# A nanobody against the RNase III domain of Francisella ribonuclease 3

The starting design is a 119-residue nanobody resting against a largely helical face of the RNase III domain of ribonuclease 3 from Francisella philomiragia subsp. philomiragia. Every structure and outcome here is computed, and none has been checked by experiment.

Target sequence: YSRLYKILGYSFKNYTLLVRALTHRSKTKKNYERLEFLGDSILGFVIAEVLYMEFPDLAEGKLSQIRSKLVKGVTLANLALNFKLDEYIILGASEQGGHKREKILEDVFEAIIGAIYLDSD

Starting nanobody: EVQLVESGGGLVQPGGSLRLSCAASGRTFSINAMGWFRQAPGQEREFVALILWGEGDTDYSDSAKGRFTISRDNAKNTVYLQMNSLKPEDTGVYFCAALPIIHPSEFYWGQGTQVTVSS

A model of the two together, with the target as the first chain:
Amino acid sequence: YSRLYKILGYSFKNYTLLVRALTHRSKTKKNYERLEFLGDSILGFVIAEVLYMEFPDLAEGKLSQIRSKLVKGVTLANLALNFKLDEYIILGASEQGGHKREKILEDVFEAIIGAIYLDSD
Amino acid sequence: EVQLVESGGGLVQPGGSLRLSCAASGRTFSINAMGWFRQAPGQEREFVALILWGEGDTDYSDSAKGRFTISRDNAKNTVYLQMNSLKPEDTGVYFCAALPIIHPSEFYWGQGTQVTVSS
Repeated sequence: YSRLYKILGYSFKNYTLLVRALTHRSKTKKNYERLEFLGDSILGFVIAEVLYMEFPDLAEGKLSQIRSKLVKGVTLANLALNFKLDEYIILGASEQGGHKREKILEDVFEAIIGAIYLDSD
Repeated sequence: EVQLVESGGGLVQPGGSLRLSCAASGRTFSINAMGWFRQAPGQEREFVALILWGEGDTDYSDSAKGRFTISRDNAKNTVYLQMNSLKPEDTGVYFCAALPIIHPSEFYWGQGTQVTVSS
């Protein structure tokens, strides 16, 4: 995973967290879904915090519009492709060929955020 | 880490135009959005324009809308601000900024480029 660590800008201490974040439920019970749940909340919070701090002259309505654009599913899926996460996604037999599905890419990206949070704290 | 270098500032008469450039280097694939802010002497920094790296959605301050256009060249990792119909109140230091997605608390800033609009 050394190439992926360079792409992410983070090197995992707990390798199992990374593998779990990359694993679809079609493969195993220990998959990305719980990490995705956590990662969704972390992403929303950190983006809101950054917008609050760095855009002090913008009203809440504008801040909400910008945050919504930054975290929408197609945006996250495109970022996941930029990180080449599709090359690392682990699918079960029933989901083979789905490495570039928008929903899976979005979910894996959020799961990676959750995994980094747990591993870095 | 991302490094930002602005260029294209200068002195221009009211009603004139300038094109600012911001070249990004380093971990540029991690950037979610880039934008422009400005600060006049004795004033707080203000938002000018933003472009999202994924779909290319844009957003503008009220003062910039209709006069300024933000655009990007992904192959060059560069963002542009085309400023038309410049007014003396547009005078200030223009900062390029980048928001990474993995570590969003690490908001990156350029050094700034001076824009002076004087009669």

Both chains are numbered sequentially, with no antibody numbering scheme. The nanobody's CDR3 lies on a hydrophobic surface that includes target Leu43, Ile47, Leu79, Phe83 and Phe109, with CDR1 alongside at Ile7, Leu70 and Phe83. The acidic side chains of CDR2 pair with target Lys62, Lys69 and Lys72, while framework Phe37 and Phe47 meet target Phe55.

Each design adds mutations to the parent sequence, meaning the best nanobody so far, and is compared with it.

## CDR1 and CDR2

What happens when F29I in CDR1 is combined with L50A and D57E in CDR2? The design is predicted to bind far more weakly and is dropped. In the parent sequence, Phe29 lies against target Ile7 and Phe83, Leu50 touches target Ile66, and the nanobody's Asp57 forms a salt bridge with target Lys72. The mutant has no reliable modelled placement, so its contacts cannot show which mutation is responsible.

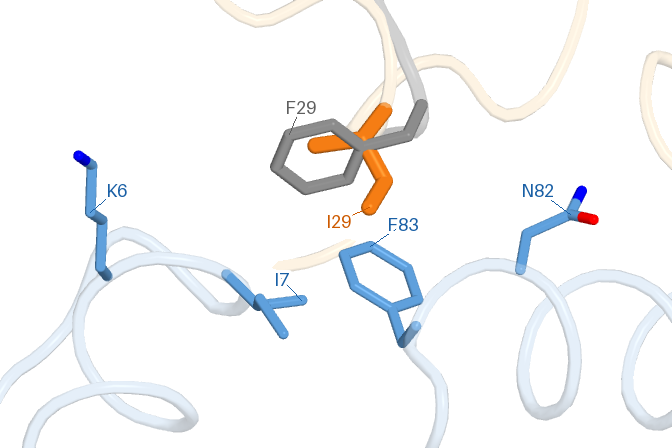
F29I near target Lys6, Ile7, Asn82 and Phe83, with the old side chain gray, the new one orange and the target's residues blue. The close-ups each come from a single predicted structure, whose polar contacts are dashed; some don't hold up in repeat predictions, and the text doesn't count them.

How does CDR1 respond to S30E and N32G? Predicted binding is about unchanged, and the parent sequence stays. Glu30 rests on target Phe83 as serine did. Gly32 only grazes target Leu70, giving up asparagine's hydrogen bond to that residue's backbone and its packing on Leu79. Nanobody Arg27 gains a bond to the backbone of target Lys6, though Thr58 and Tyr60 lose their own backbone bonds. The side chain of Asn32 appears dispensable here.

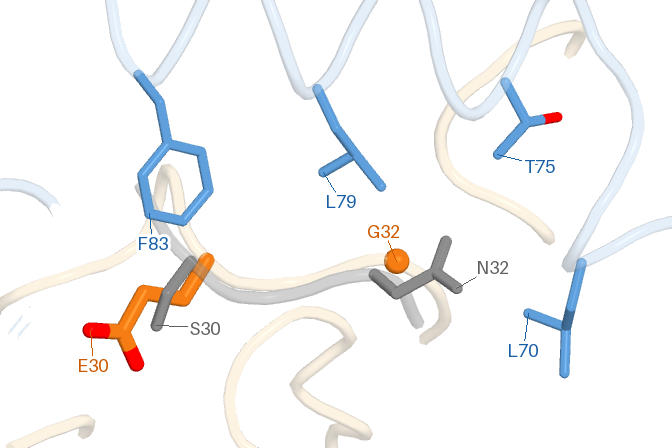
N32G and S30E with target Leu70, Thr75, Leu79 and Phe83.

## CDR3 and the hydrophobic helices

What do R27P, G54T and L99F, one in each CDR, do together? The modelled interaction is about as strong as before, so none is kept. Pro27 loses arginine's hydrogen bond to the backbone of target Ile7. Thr54 settles against target Asn78, which glycine hardly reached, and Phe99 extends leucine's contact with target Leu70 to Ile47 and Val50. Nanobody Lys65 also comes near the like-charged target Lys62. The gains and costs may cancel.

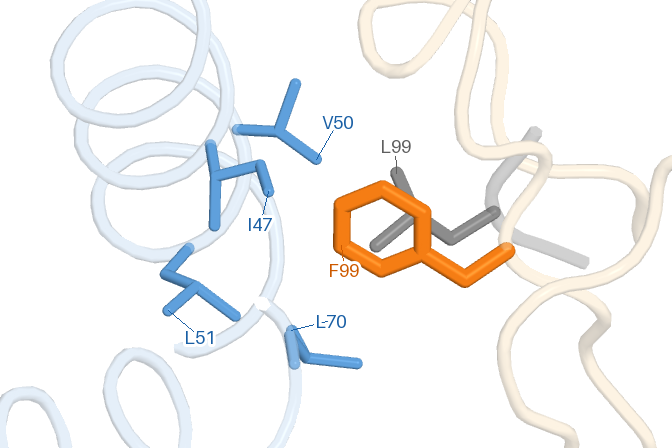
L99F with target Ile47, Val50, Leu51 and Leu70.

How does the design with H103Y and F107M in CDR3 fare? It comes out ahead in the prediction and becomes the parent sequence. His103 only brushed target Leu8 and Gly9, whereas Tyr103 lies against Ile42, Val46, Ile113 and Tyr117, a patch well suited to a large aromatic ring. Met107 keeps phenylalanine's contacts with target Val50, Glu54 and Phe55, and nanobody Trp109 now reaches Glu54 too. Tyrosine's new packing is a plausible explanation, but the mutations are not tested separately.

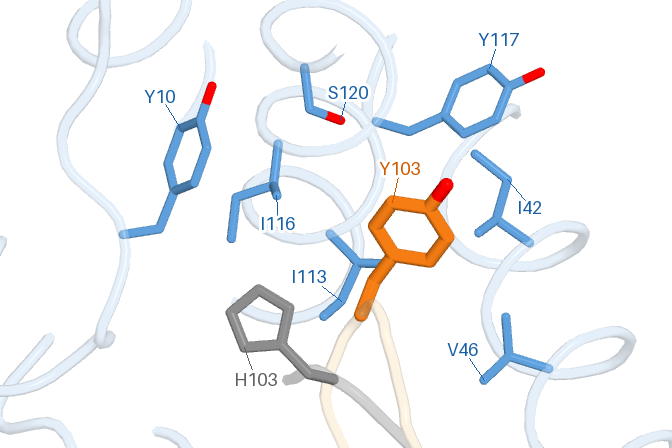
H103Y with target Tyr10, Ile42, Val46, Ile113, Ile116, Tyr117 and Ser120.

What follows from L52I in CDR2 with I102S and S105A in CDR3? The modelled interaction gets stronger, and all three are carried forward. Ile52 sits on target Lys69 and Leu70 as leucine did. Ser102 gives up isoleucine's contact with target Phe83, while Ala105 fits against the nonpolar target Val46, which serine only skimmed. Nanobody Phe29 adds packing and a backbone hydrogen bond at target Asn82. The benefit may come from a small resettling of the loops, with no single mutation clearly responsible.

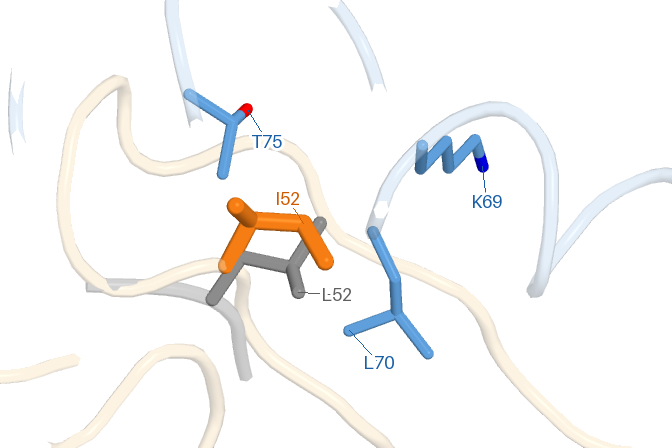
L52I with target Lys69, Leu70 and Thr75.

## Around the edges of the hydrophobic face

What is the effect of R27Q in CDR1 and I52E in CDR2? The design draws level in the prediction and is not adopted. Gln27 fails to keep arginine's hydrogen bonds to the backbone of target Lys6 and Ile7. Glu52 trades packing on target Lys69 and Leu70 for a salt bridge to Lys72 and a hydrogen bond to Thr75. With both nonpolar and charged neighbours, position 52 seems able to use either chemistry.

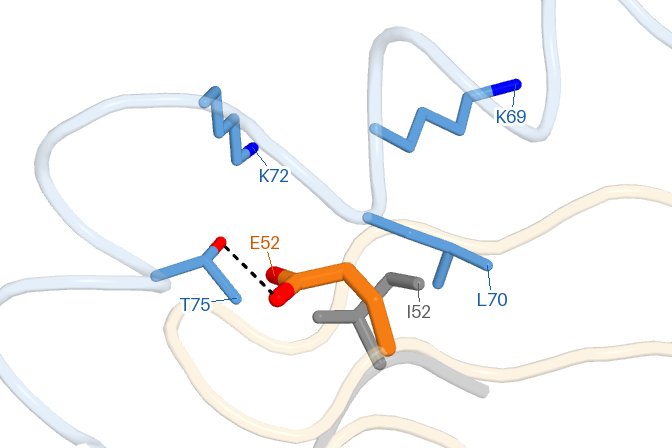
I52E with target Lys69, Leu70, Lys72 and Thr75.

How do F29M in CDR1 and L99W in CDR3 affect the complex? Together they are predicted to impair binding, and both are discarded. Phe29 covered target Ile7, Asn82 and Phe83, but the flexible Met29 makes only glancing contacts. Trp99 leaves leucine's partners, target Val50 and Leu70, for Phe55. Losing the ring at 29 could be the cost, as could the bulk of tryptophan at 99.

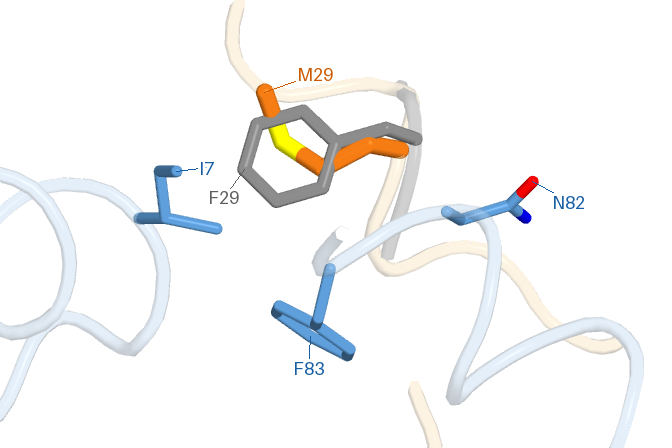
F29M with target Ile7, Asn82 and Phe83.

What about S30H in CDR1 with Y103K in CDR3? This design is expected to be a weaker binder, so the parent sequence stands. His30 keeps serine's contact with target Phe83. Lys103 hydrogen-bonds to target Ser120 but abandons tyrosine's patch of Ile42, Val46, Ile113 and Tyr117. A charged side chain is probably a poor match for that surface, although nanobody Arg27, Phe29 and Trp109 also lose contacts.

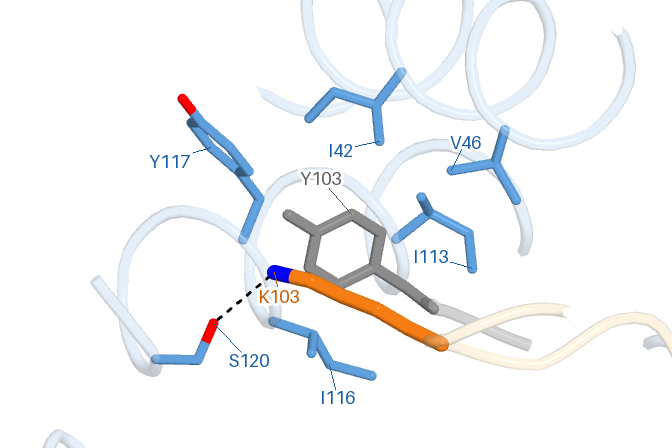
Y103K with target Ile42, Val46, Ile113, Ile116, Tyr117 and Ser120.

And if the same loops carry F29Y and Y103S? Predicted binding holds roughly steady, and neither is retained. Tyr29 preserves the ring's packing on target Ile7, Asn82 and Phe83, and hydrogen-bonds to the backbone of Ile7 in place of the bond to Asn82. Ser103 has no lasting contact with the target. Tyrosine at 103 is therefore not essential. Either Tyr29 compensates, or the previous design suffered from something beyond the missing ring, such as lysine's charge.

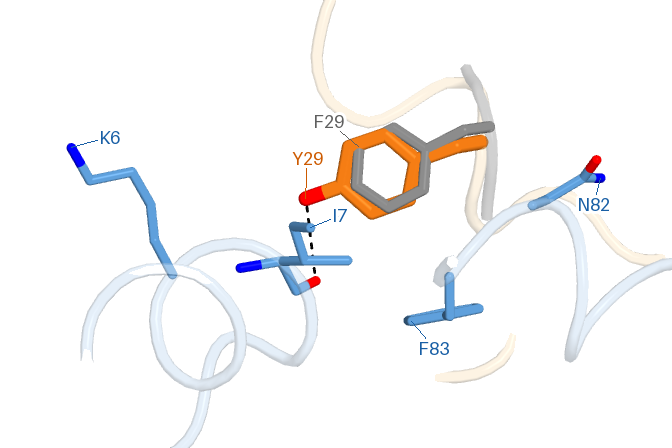
F29Y with target Lys6, Ile7, Asn82 and Phe83.

## The lysine-rich stretch and the neighbouring helices

Where do L50A, D57K and D59N, all in CDR2, lead? The design falls far behind in the prediction and is set aside. In the parent sequence, Leu50 lightly touches target Ile66, while the nanobody's Asp57 pairs with target Lys72 and its Asp59 with Lys62 and Lys69. No dependable pose emerges for the mutant. Removing both acids and adding a positive charge beside these lysines is a plausible cause, but L50A also appeared in the earlier design that lacked a reliable pose.

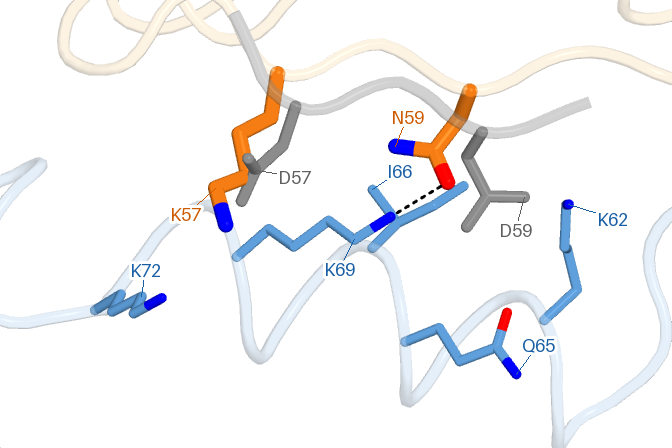
D59N and D57K with target Lys62, Gln65, Ile66, Lys69 and Lys72.

What does I101R in CDR3 do on its own? The modelled interaction gets weaker, and isoleucine stays. Ile101 nestles among target Ile47, Leu79 and Phe109, whereas Arg101 leaves them and hydrogen-bonds to the backbone of Leu8. Nanobody Phe29 also loses its bond to target Asn82. As the only mutation, it gives good grounds to infer that this site favors a hydrophobic side chain over a charged one.

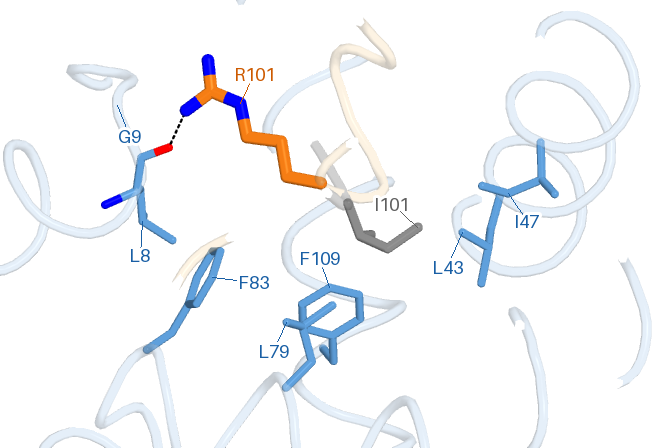
I101R with target Leu8, Gly9, Leu43, Ile47, Leu79, Phe83 and Phe109.

How does D59E in CDR2 compare? It makes little difference to predicted binding and is not kept. Glu59 retains aspartate's salt bridges to target Lys62 and Lys69 and its contact with Ile66, while its packing shifts from Lys62 to Lys69. Those long, flexible lysines seem to accommodate either length of acid.

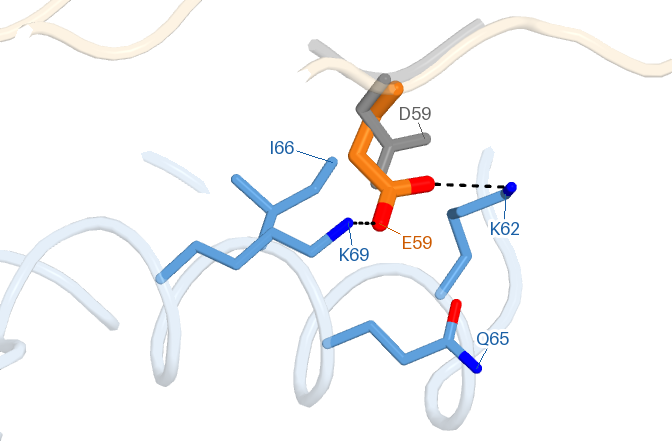
D59E with target Lys62, Gln65, Ile66 and Lys69.

What comes of N32Y in CDR1 with D57A in CDR2? The design is expected to bind about as well as the parent sequence, which remains in place. Tyr32 keeps a hydrogen bond to the backbone of target Leu70 and broadens asparagine's packing on Leu79 to Ile47, Leu70 and Phe109. Ala57 forfeits the salt bridge to target Lys72, and nanobody Phe29 slips off target Asn82. Either the added packing offsets these losses or they matter little.

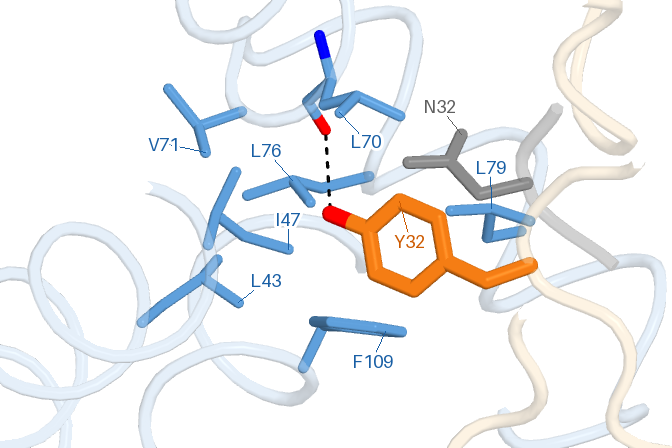
N32Y with target Leu43, Ile47, Leu70, Val71, Leu76, Leu79 and Phe109.

What does G54A alone do in CDR2? This design is predicted to bind more tightly and becomes the parent sequence. Alanine's methyl group rests on target Asn78, which glycine scarcely touched, and it may also restrain the loop. Threonine made the same contact earlier with no net gain, but alongside other mutations. The nanobody's Asp57 exchanges its salt bridge with target Lys72 for packing on Lys69, a further sign that this bridge is optional.

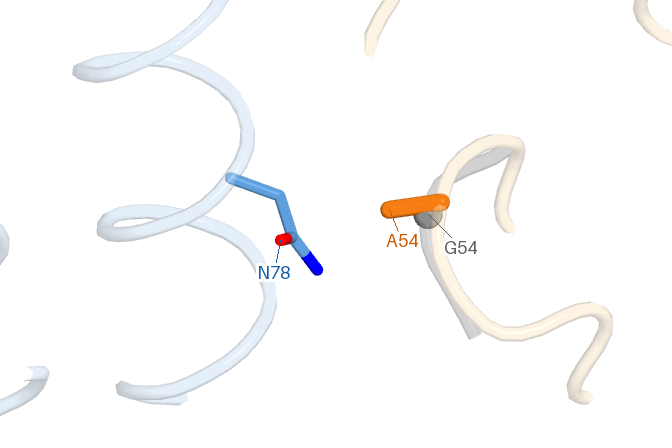
G54A beside target Asn78.

## CDR3 and the loops beside it

What results from L99I and P104T in CDR3? The pair is predicted to improve binding, and both join the parent sequence. Ile99 contacts target Phe55 where leucine contacted Leu70. Thr104 just reaches target Val46, while proline had no steady partner. Nanobody Ile101 regains target Phe83 but loses Ile47, Ala105 meets target Glu49, and Tyr103 loses target Ile42. These exchanges do not clearly explain the gain, especially since Trp99 also reached Phe55 in a design predicted to be weaker.

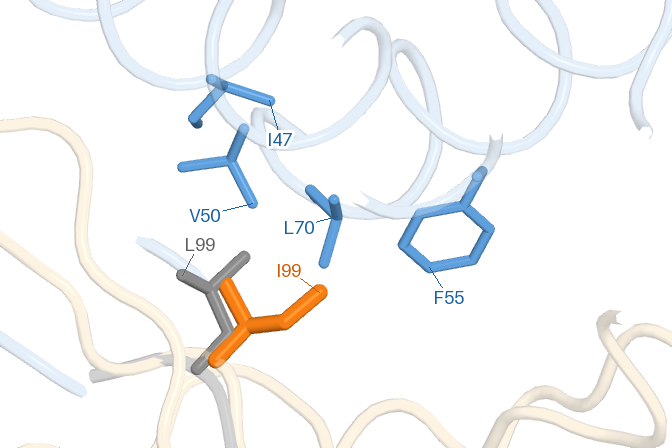
L99I with target Ile47, Val50, Phe55 and Leu70.

What changes with T58N in CDR2? The prediction is essentially the same, and threonine stays. Either residue hydrogen-bonds to target Lys69 through its own backbone, which probably explains why the side chain matters little. Nanobody Glu55 loses its contact with target Val74 at no evident cost.

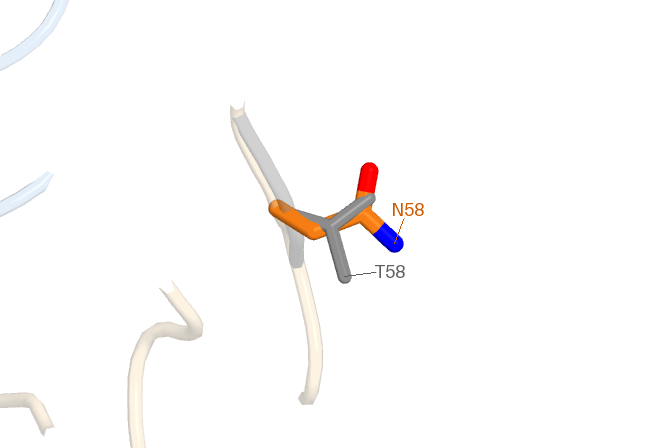
T58N, with no target residue close enough to be drawn.

How does CDR3 take I101E and A105V? The design is expected to be a much weaker binder and is dropped. Glu101 still touches target Leu79 and Phe109 but loses isoleucine's contacts with Leu43 and Phe83. Val105 moves from alanine's partner, target Glu49, to Val46 and Val50, and nanobody Tyr103 loses target Ile113. A carboxylate among nonpolar residues is the likeliest problem, in keeping with I101R, though valine may contribute.

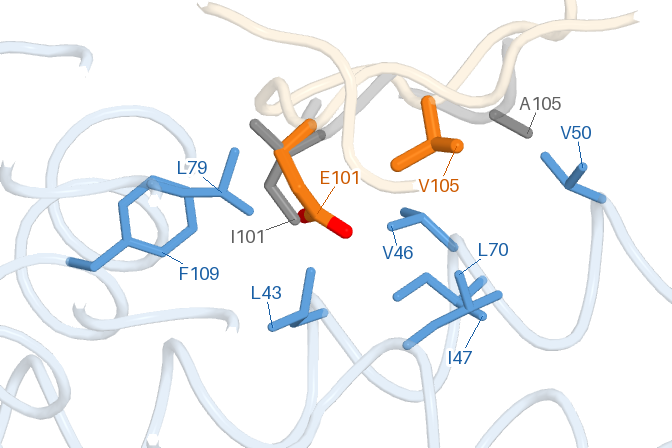
I101E and A105V with target Leu43, Val46, Ile47, Val50, Leu70, Leu79 and Phe109.

What happens with R27G in CDR1 plus I101R and E106Y in CDR3? The modelled interaction gets much weaker, leaving the parent sequence unchanged. Gly27 loses arginine's bonds to the backbone of target Lys6 and Ile7, and Tyr106, like glutamate, only grazes target Val50. Arg101 keeps target Phe83 but loses Leu43, Leu79 and Phe109, while nanobody Phe29 and Asn32 also shed contacts. Since I101R was unfavorable alone, it probably accounts for part of the decline.

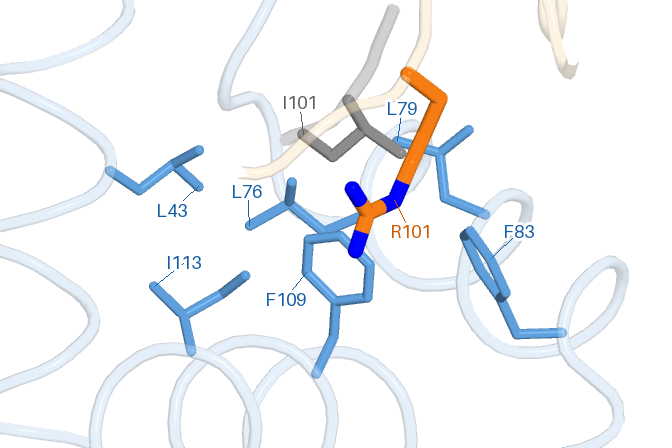
I101R with target Leu43, Leu76, Leu79, Phe83, Phe109 and Ile113.

## The whole interface

The best design carries L52I, G54A, L99I, I102S, H103Y, P104T, S105A and F107M. It has a confidently modelled interface and is predicted to bind far more tightly than the starting nanobody.

Final nanobody: EVQLVESGGGLVQPGGSLRLSCAASGRTFSINAMGWFRQAPGQEREFVALIIWAEGDTDYSDSAKGRFTISRDNAKNTVYLQMNSLKPEDTGVYFCAAIPISYTAEMYWGQGTQVTVSS

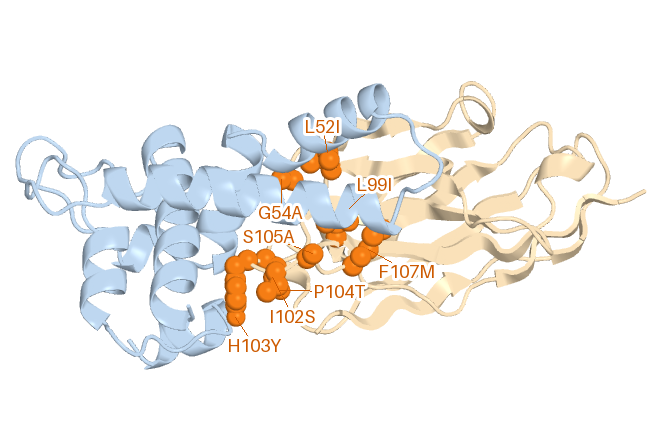
The whole final complex, with the target pale blue, the nanobody pale orange and the side chains that differ from the start as orange spheres.

The predictions favor hydrophobic coverage of the target's helices, most clearly an isoleucine at nanobody position 101 against target Leu43, Leu79, Phe83 and Phe109. Around it, Tyr103 covers target Ile113 and Ile116, while Ile99, Met107 and framework Phe37 and Phe47 gather at target Phe55, although their individual contributions are untested. An aromatic ring at 29 appears to suit target Ile7 and Phe83.

In CDR2, the models favor alanine over glycine at 54, beside target Asn78, and accept either acid at 59, facing target Lys62 and Lys69. Glu55 pairs with target Lys72, and the backbone at 58 and 60 supplies hydrogen bonds. Positions 27, 32 and 58 appear more forgiving.

The predictions argue most firmly against a charge of either sign at 101. Lysine at 103, tryptophan at 99, nonaromatic residues at 29, alanine at 50 and a more positive CDR2 also call for caution, though each appears only together with other mutations.